The target is an N-acetyltransferase from Bacillota.

Target sequence: MSDAIREILSFGFNQLGSVRIQAFVCTENVASTEILKKFKFKEEGCLRQFECHSVTGECKDMWVYGLLNTEFQK

Starting antibody Fv, numbered sequentially along each chain (H: heavy, L: light, target residues unprefixed): VH: DVKLVESGGGLVKLGGSLKLSCAASGFTFSNYFMSWVRQTPEKRLELVAVILNIEGLMYYPDTVKGRFTISRDNAQNTLYLQMSSLKSEDTALYYCARFGLGLPLVFDYWGQGTTLTVSS VL: DVVMTQTPLSLPVSLGDQASISCRSSQSLVDSDGDNLLHWYLQKPGQSPKLLIYKASNRFSGVPDRFSGSGSGTDFTLKISRVEAEDLGVYFCSQSAVLPLTFGGGTKLEIK

Predicted complex (target, then binder):
């Protein structure tokens, strides 16, 4: 699991030349935040009511996580 | 109830293009890694594409790289597969599949599939 | 690509029999965390695949305890202790240790 996800991150940094990759994750989603922390993404903030369902109108708070190219470990 | 409903399949000529859609419901779509997996007429299963919920991260096997594009619209709970330069070996039943939360790239739910037939 | 080889291709059984299906990989499926990234799916007739076992031996939610997985490295087995009619279909092993994710060719479990 983590080895394959690490390979996808490597493709993202190397192929696009990106200085940064970011993720938005529902504050309730512990499984995804644990994956982000495992890959050393840093929690950079909470965007309140950031994503709203187009039909129900329900809105969710989202963590913002970021990982810099210089922080990525192969 | 989790539901994944694929659509957009059909008959396409060699070299043609087609876009598949997958409507998701019953779960918070934006939290999940998603994928297209195809089942060939010989019943073999093959990965087509992966899209993470991390911005800009997708994966394609070499068999489709450069020809297919996976994308998602989290506001509309929809996964897409744009296919071009279609070949006879692309004929298959295309499944929309969800990776389980906290599982190591393991599909915990599959749609019913939509059929692509590529003809000469 | 990691090649996944299943045996047998077809497995005729009587209801109530034990069934055993083998999956072998062309390289080790142990990831850097020490997990065996080998998974089992069942595709019943006319249906899409459904997850049975993940990480070699863990039953997915709702999967009966008559299903068990074992093995490590390159050699894995799925066992059904007492086959029931709803167990019929094609069983696929799959690996997620190395991209691209790959699947075995399937084992058809059928009534003889």
């Amino acid at each position: 699991m983590s080895d394959a996800i690490r390979e996808i991150l490597s493709f993202g940094f190397n192929q696009l030349g990106s200085v940064r990759i970011q993720a938005f994750v529902c504050t309730e989603n512990v499984a995804s935040t644990e994956i982000l922390k495992k890959f050393k993404f840093k929690e950079e903030g909470c965007l309140r009511q950031f994503e709203c369902h187009s039909v129900t109108g329900e809105c969710k708070d989202m963590w913002v996580y970021g990982l810099l190219n210089t922080e990525f470990q192969k | 109830d989790v539901k994944l409903v694929e659509s957009g399949g059909g008959l396409v000529k060699l070299g043609g293009s087609l876009k598949l859609s997958c409507a998701a419901s019953g779960f918070t779509f934006s939290n999940y890694f998603m994928s297209w997996v195809r089942q060939t007429p010989e019943k073999r299963l093959e990965l087509v594409a992966v899209i993470l919920n991390i911005e800009g991260l997708m994966y394609y096997p070499d068999t489709v790289k450069g020809r297919f594009t996976i994308s998602r619209d989290n506001a509309q709970n929809t996964l897409y597969l744009q296919m071009s330069s279609l070949k006879s070996e692309d004929t298959a039943l295309y499944y929309c599949a969800r990776f389980g939360l906290g599982l190591p790239l393991v599909f915990d739910y599959w749609g019913q599939g939509t059929t692509l037939t590529v003809s000469s | 690509d990691v090649v996944m080889t299943q045996t047998p291709l077809s497995l005729p059984v009587s209801l109530g029999d034990q069934a055993s299906i083998s999956c072998r990989s062309s390289q080790s499926l142990v990831d850097s965390d020490g997990d065996n990234l080998l998974h089992w799916y069942l595709q019943k007739p006319g249906q899409s695949p459904k997850l049975l076992i993940y990480k070699a031996s863990n039953r997915f939610s709702g999967v009966p305890d008559r299903f068990s997985g074992s093995g490590s490295g390159t050699d894995f087995t799925l066992k059904i202790s007492r086959v029931e009619a709803e167990d019929l279909g094609v069983y696929f092993c799959s690996q997620s240790a190395v991209l691209p994710l790959t699947f075995g060719g399937g084992t058809k479990l059928e009534i003889k």

All structures and binding effects here come from computation, not experiment.

## Variant 1

Problem: What happens with H:L52Y and H:L57Q in CDR-H2, plus L:S96M in CDR-L3?

Solution: Predicted affinity decreases sharply, and the starting design stays. H:L52 lies against I8, H:L57 against I8, L9 and I21, and L:S96 grazes A4. The variant cannot be placed reliably, but added bulk and a polar glutamine may suit this hydrophobic patch poorly.

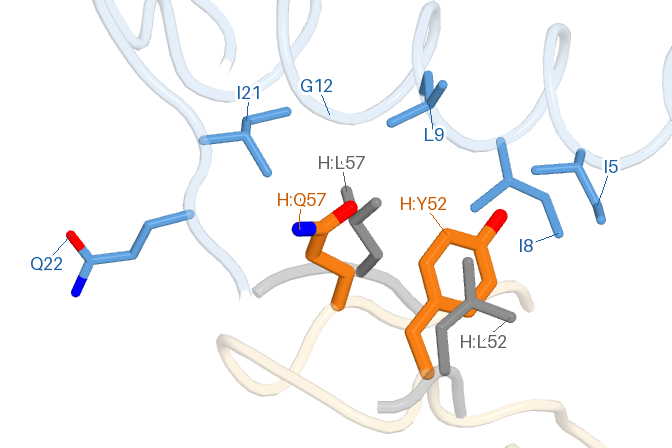
H:L57Q and H:L52Y laid onto the earlier pose near I8, L9 and I21, with old side chains gray, new ones orange and target residues blue. Throughout, dashed lines are the polar contacts of just the one model drawn; the discussion ignores those that don't recur across predictions.

## Variant 2

Problem: How does CDR-H2 take H:N53W, H:I54L and H:L57M?

Solution: This is expected to be a stronger binder, and becomes the best design so far. Where asparagine only brushed the target, H:W53 nestles against strand residues A23 and V25 and helix residues S32, I35 and L36, hydrogen-bonding to S32. H:L54 moves to F24, while H:M57 keeps L9 and I21. The indole plausibly fills a hydrophobic hollow, though its contribution is not isolated.

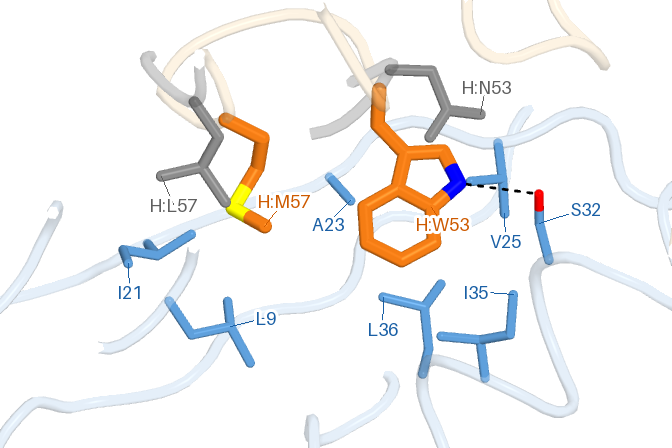
H:N53W and H:L57M with L9, I21, A23, V25, S32, I35 and L36.

## Variant 3

Problem: What follows from H:W53I, H:G102Y in CDR-H3 and L:D33I in CDR-L1?

Solution: A much weaker binder is expected, with no dependable placement. Isoleucine cannot supply the tryptophan's hydrogen bond to S32 or the aspartate's salt bridge to K38, and tyrosine adds bulk near A31. Any of these could matter.

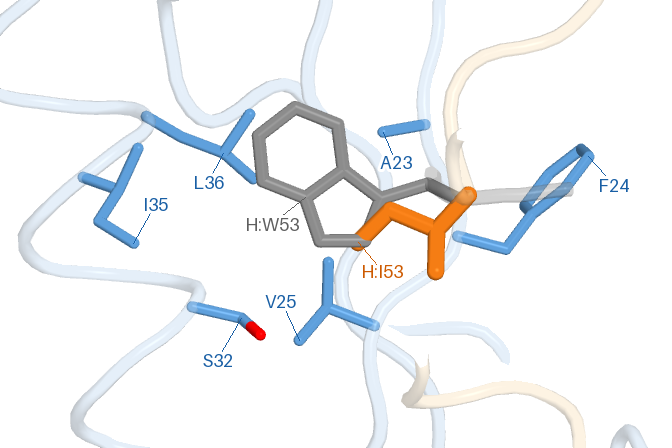
H:W53I with A23, V25, S32, I35 and L36.

## Variant 4

Problem: What do H:L52V and the CDR-H3 substitutions H:L101V and H:P104I do?

Solution: Predicted affinity decreases, so variant 2 stays. H:V52 still reaches I8, but position H:101 loses its light contact with N29 and A31, and H:I104 only skims M1, where proline sat snugly. The L:D33 salt bridge to K38 also disappears, suggesting a looser fit.

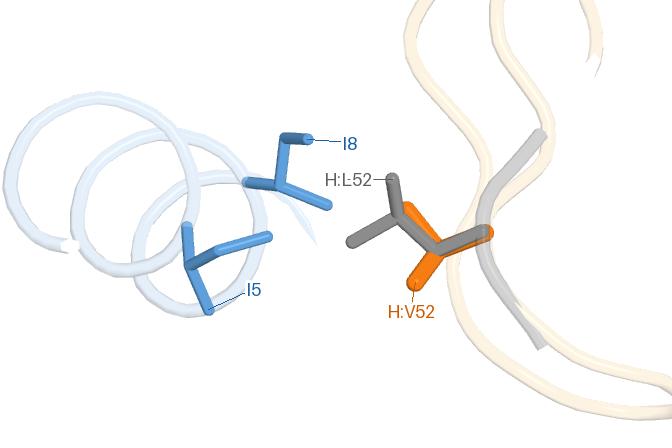
H:L52V with I5 and I8.

## Variant 5

Problem: How does H:L54R fare with L:A97S and L:L99V in CDR-L3?

Solution: Predicted affinity increases, making this the best design so far. H:R54 keeps the F24 contact, and L:S97 grazes A4 as well as D3. L:V99 gives up A4 but retains E7, I8 and a backbone hydrogen bond to E7, while L:D31 settles against D3. These small shifts do not clearly explain the gain.

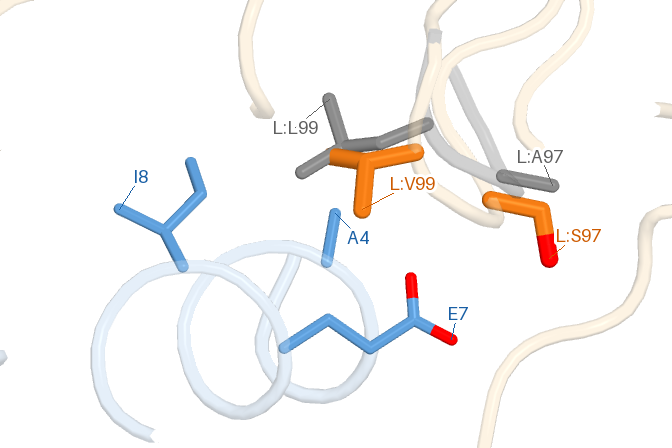
L:L99V and L:A97S with A4, E7 and I8.

## Variant 6

Problem: What results from H:S30K in CDR-H1, with H:M58F and L:D33H?

Solution: The variant is expected to be a far weaker binder, and its position is uncertain. It replaces the serine that hydrogen-bonds to E51 and the aspartate paired with K38, and puts a rigid ring near I8, F11 and L16. Lysine could complement E51, but nearby K60 may repel it.

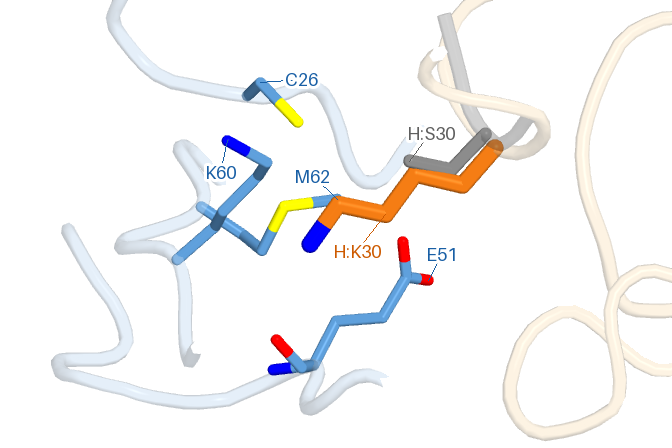
H:S30K laid onto the earlier pose near C26, E51, K60 and M62.

## Variant 7

Problem: What is the effect of H:T28S in CDR-H1, with H:W53Y and H:G56L in CDR-H2?

Solution: Predicted affinity decreases greatly. H:Y53 preserves the S32 hydrogen bond and most of the tryptophan's contacts, but misses I35. H:S28 has less contact with K60 than threonine did, and H:L56 meets S18 where glycine grazed I21. A smaller ring or the loss of a flexible glycine may be responsible.

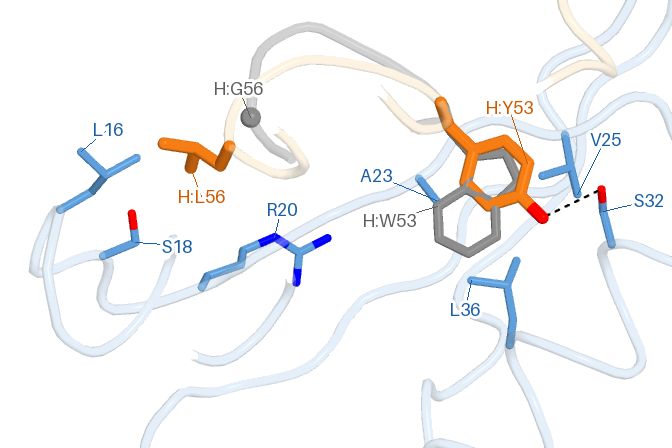
H:W53Y and H:G56L with S18, A23, V25, S32 and L36.

## Variant 8

Problem: Where do H:N31D in CDR-H1, H:W53D and L:V99G lead?

Solution: They give a much weaker predicted binder with no reliable pose. H:N31 lies against C26 and hydrogen-bonds to N29, and aspartate lacks its side-chain donor. Putting charge in the tryptophan's hydrophobic site and removing the valine from I8 are probably costly too.

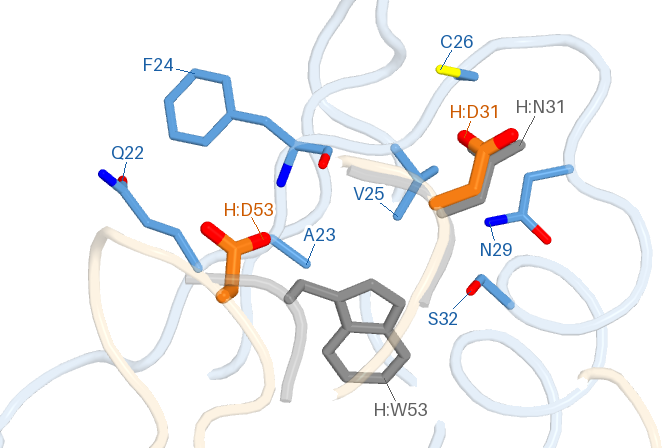
H:W53D and H:N31D laid onto the earlier pose near A23, V25, C26, N29 and S32.

## Variant 9

Problem: What does H:L101F do alone in CDR-H3?

Solution: Predicted affinity decreases steeply, so variant 5 stays. Leucine lightly touches N29 and A31, whereas phenylalanine presses against A31. The contacts do not explain the loss, though the ring may be too bulky for this helix surface.

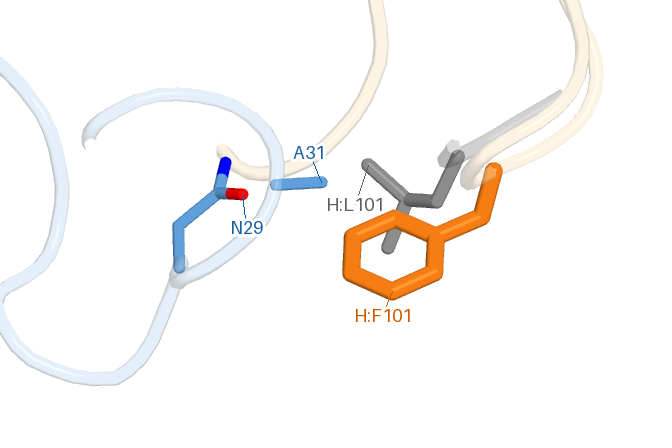
H:L101F with N29 and A31.

## Variant 10

Problem: What does L:S97T do alone in CDR-L3?

Solution: A stronger binder is expected, and it becomes the best design so far. Threonine adds a faint E7 contact to those with D3 and A4. Elsewhere H:R54 gains Q22, while framework residues H:N74 and H:A75 lose hydrogen bonds to E51 and S54. The extra methyl may subtly reseat the antibody.

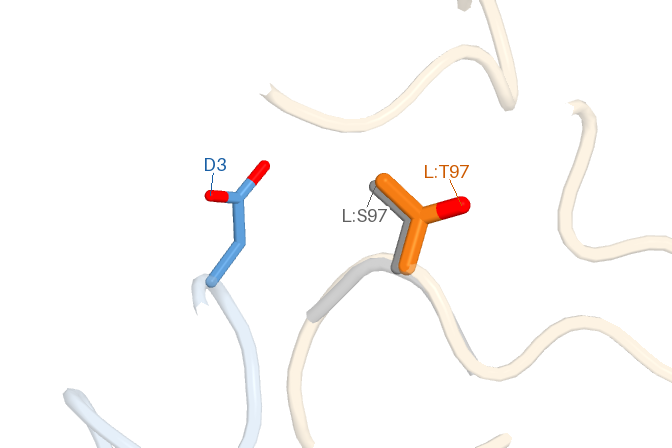
L:S97T with D3.

## Variant 11

Problem: How do H:G56S, H:P104S and the CDR-L1 substitution L:D31E combine?

Solution: Predicted affinity decreases markedly. H:S56 only brushes the target, as glycine did, and H:S104 loses the proline's contact with M1. L:E31 hydrogen-bonds to the backbone of S2 and D3 instead of M1, bringing its negative charge near D3. Repulsion or altered loop shapes could contribute.

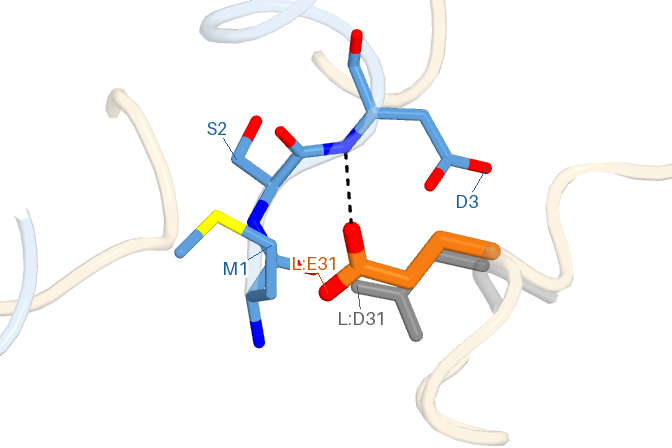
L:D31E with M1, S2 and D3.

## Variant 12

Problem: What comes of H:Y59F in CDR-H2, with L:S32L and L:L37Q in CDR-L1?

Solution: This is expected to be a far weaker binder. H:F59 keeps I8 and F11, and L:Q37 skims M1 as leucine did. The clearest change at these sites is that L:L32 loses the serine's side-chain hydrogen bonds to S2 and D3, suggesting that this helix tip prefers a hydroxyl.

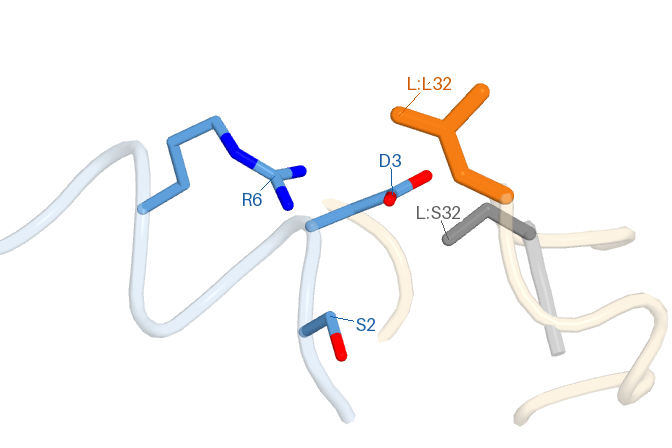
L:S32L with S2, D3 and R6.

## Variant 13

Problem: How does the design respond to H:Y59R, L:L37H and L:S96G?

Solution: Predicted affinity decreases heavily, and the binding arrangement is uncertain. Arginine brings charge to a position facing hydrophobic I8 and F11, which may be unfavorable. The other substitutions alter light contacts with M1 and A4, so the cause remains open.

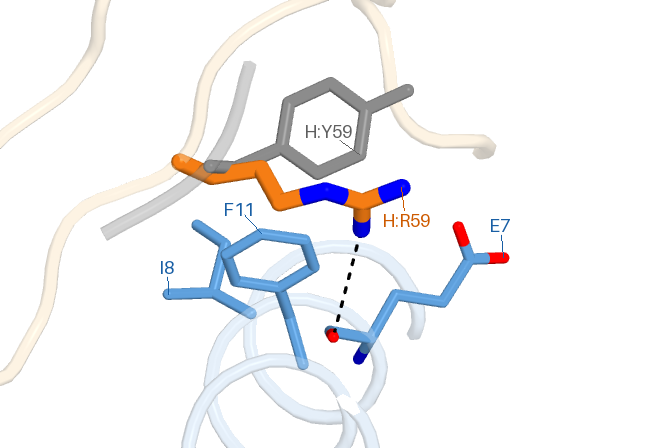
H:Y59R with E7, I8 and F11.

## Variant 14

Problem: What changes with H:N31G, H:P104N and L:S32R?

Solution: A much weaker binder is expected. L:R32 forms a salt bridge with D3, but gives up the serine's hydrogen bonds and approaches positive R6. H:G31 keeps only a backbone hydrogen bond to N29, losing C26, and H:N104 loosens the M1 contact. The new charge pair apparently cannot offset these losses.

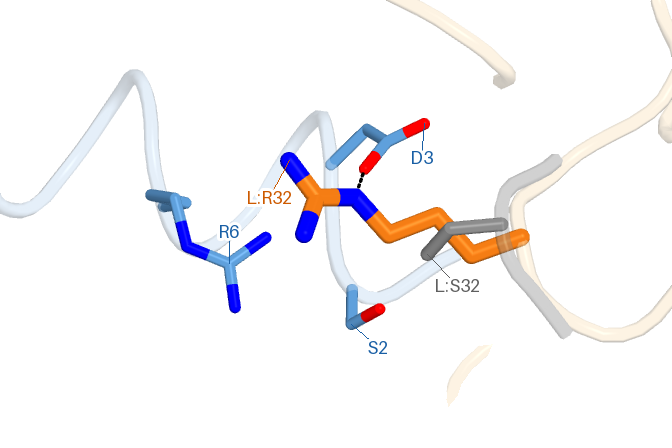
L:S32R with S2, D3 and R6.

## Variant 15

Problem: What does L:V99W do alone in CDR-L3?

Solution: Predicted affinity decreases by a wide margin, so variant 10 stays. Tryptophan still meets E7 and I8, with a backbone hydrogen bond to E7. However, H:L52 loses I8, H:R54 loses Q22 and H:M57 loses L9, suggesting that the large ring pushes CDR-H2 out of place.

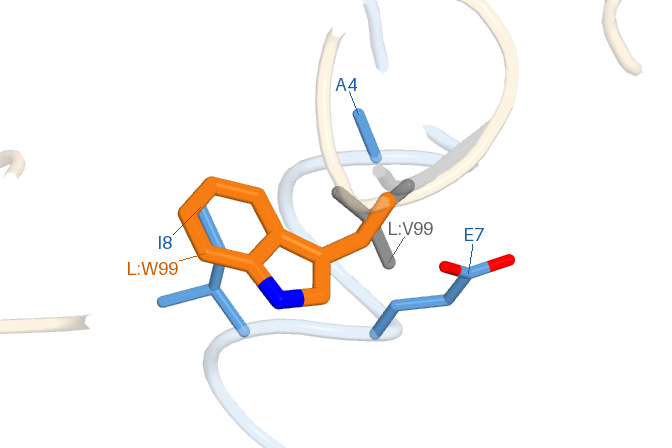
L:V99W with A4, E7 and I8.

## Variant 16

Problem: What does H:Y59S do alone in CDR-H2?

Solution: Predicted affinity increases, and the substitution is kept. Serine retains I8 but releases F11. H:L52 gains I5, and both L:D31 and H:L105 settle against M1, although H:L105 loses A4. A small side chain here may let neighboring loops approach the target's first helix more closely.

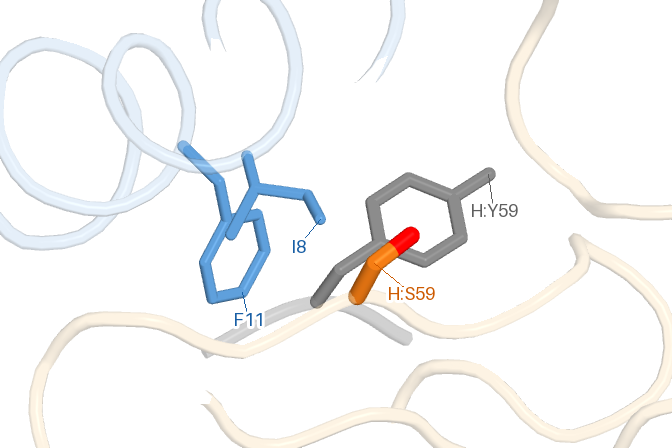
H:Y59S with I8 and F11.

## The overall best design

Variant 16 is expected to be a much stronger binder than the start, and its modelled interface is confident. It carries H:N53W, H:I54R, H:L57M, H:Y59S, L:A97T and L:L99V.

Final sequence: VH: DVKLVESGGGLVKLGGSLKLSCAASGFTFSNYFMSWVRQTPEKRLELVAVILWREGMMSYPDTVKGRFTISRDNAQNTLYLQMSSLKSEDTALYYCARFGLGLPLVFDYWGQGTTLTVSS VL: DVVMTQTPLSLPVSLGDQASISCRSSQSLVDSDGDNLLHWYLQKPGQSPKLLIYKASNRFSGVPDRFSGSGSGTDFTLKISRVEAEDLGVYFCSQSTVVPLTFGGGTKLEIK

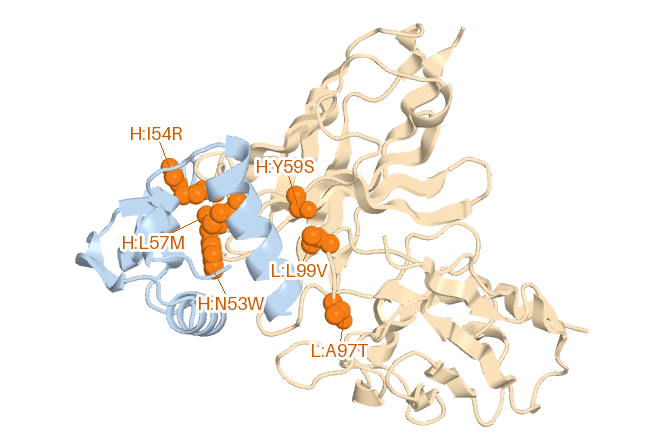
The whole final complex, with the target pale blue, the binder pale orange and side chains that differ from the start as orange spheres.

## What this target wants

The predictions favor tryptophan at H:53, between the target's A23–V25 strand and S32–L36 helix, and medium-sized hydrophobic residues at H:52, H:57, H:105 and L:99 against I5, I8, L9 and I21. Around this core they retain polar partners: H:S30 for E51, H:N31 for N29, L:D31 and L:S32 for the N-terminus, and L:D33 for K38. Support for these comes from contacts and combined substitutions.

Single substitutions give firmer guidance, favoring serine over tyrosine at H:59 and threonine over serine at L:97. The predictions argue against phenylalanine at H:101 and tryptophan at L:99 and, less directly, against charge facing the hydrophobic patches or removal of the hydrogen-bonding side chains around them.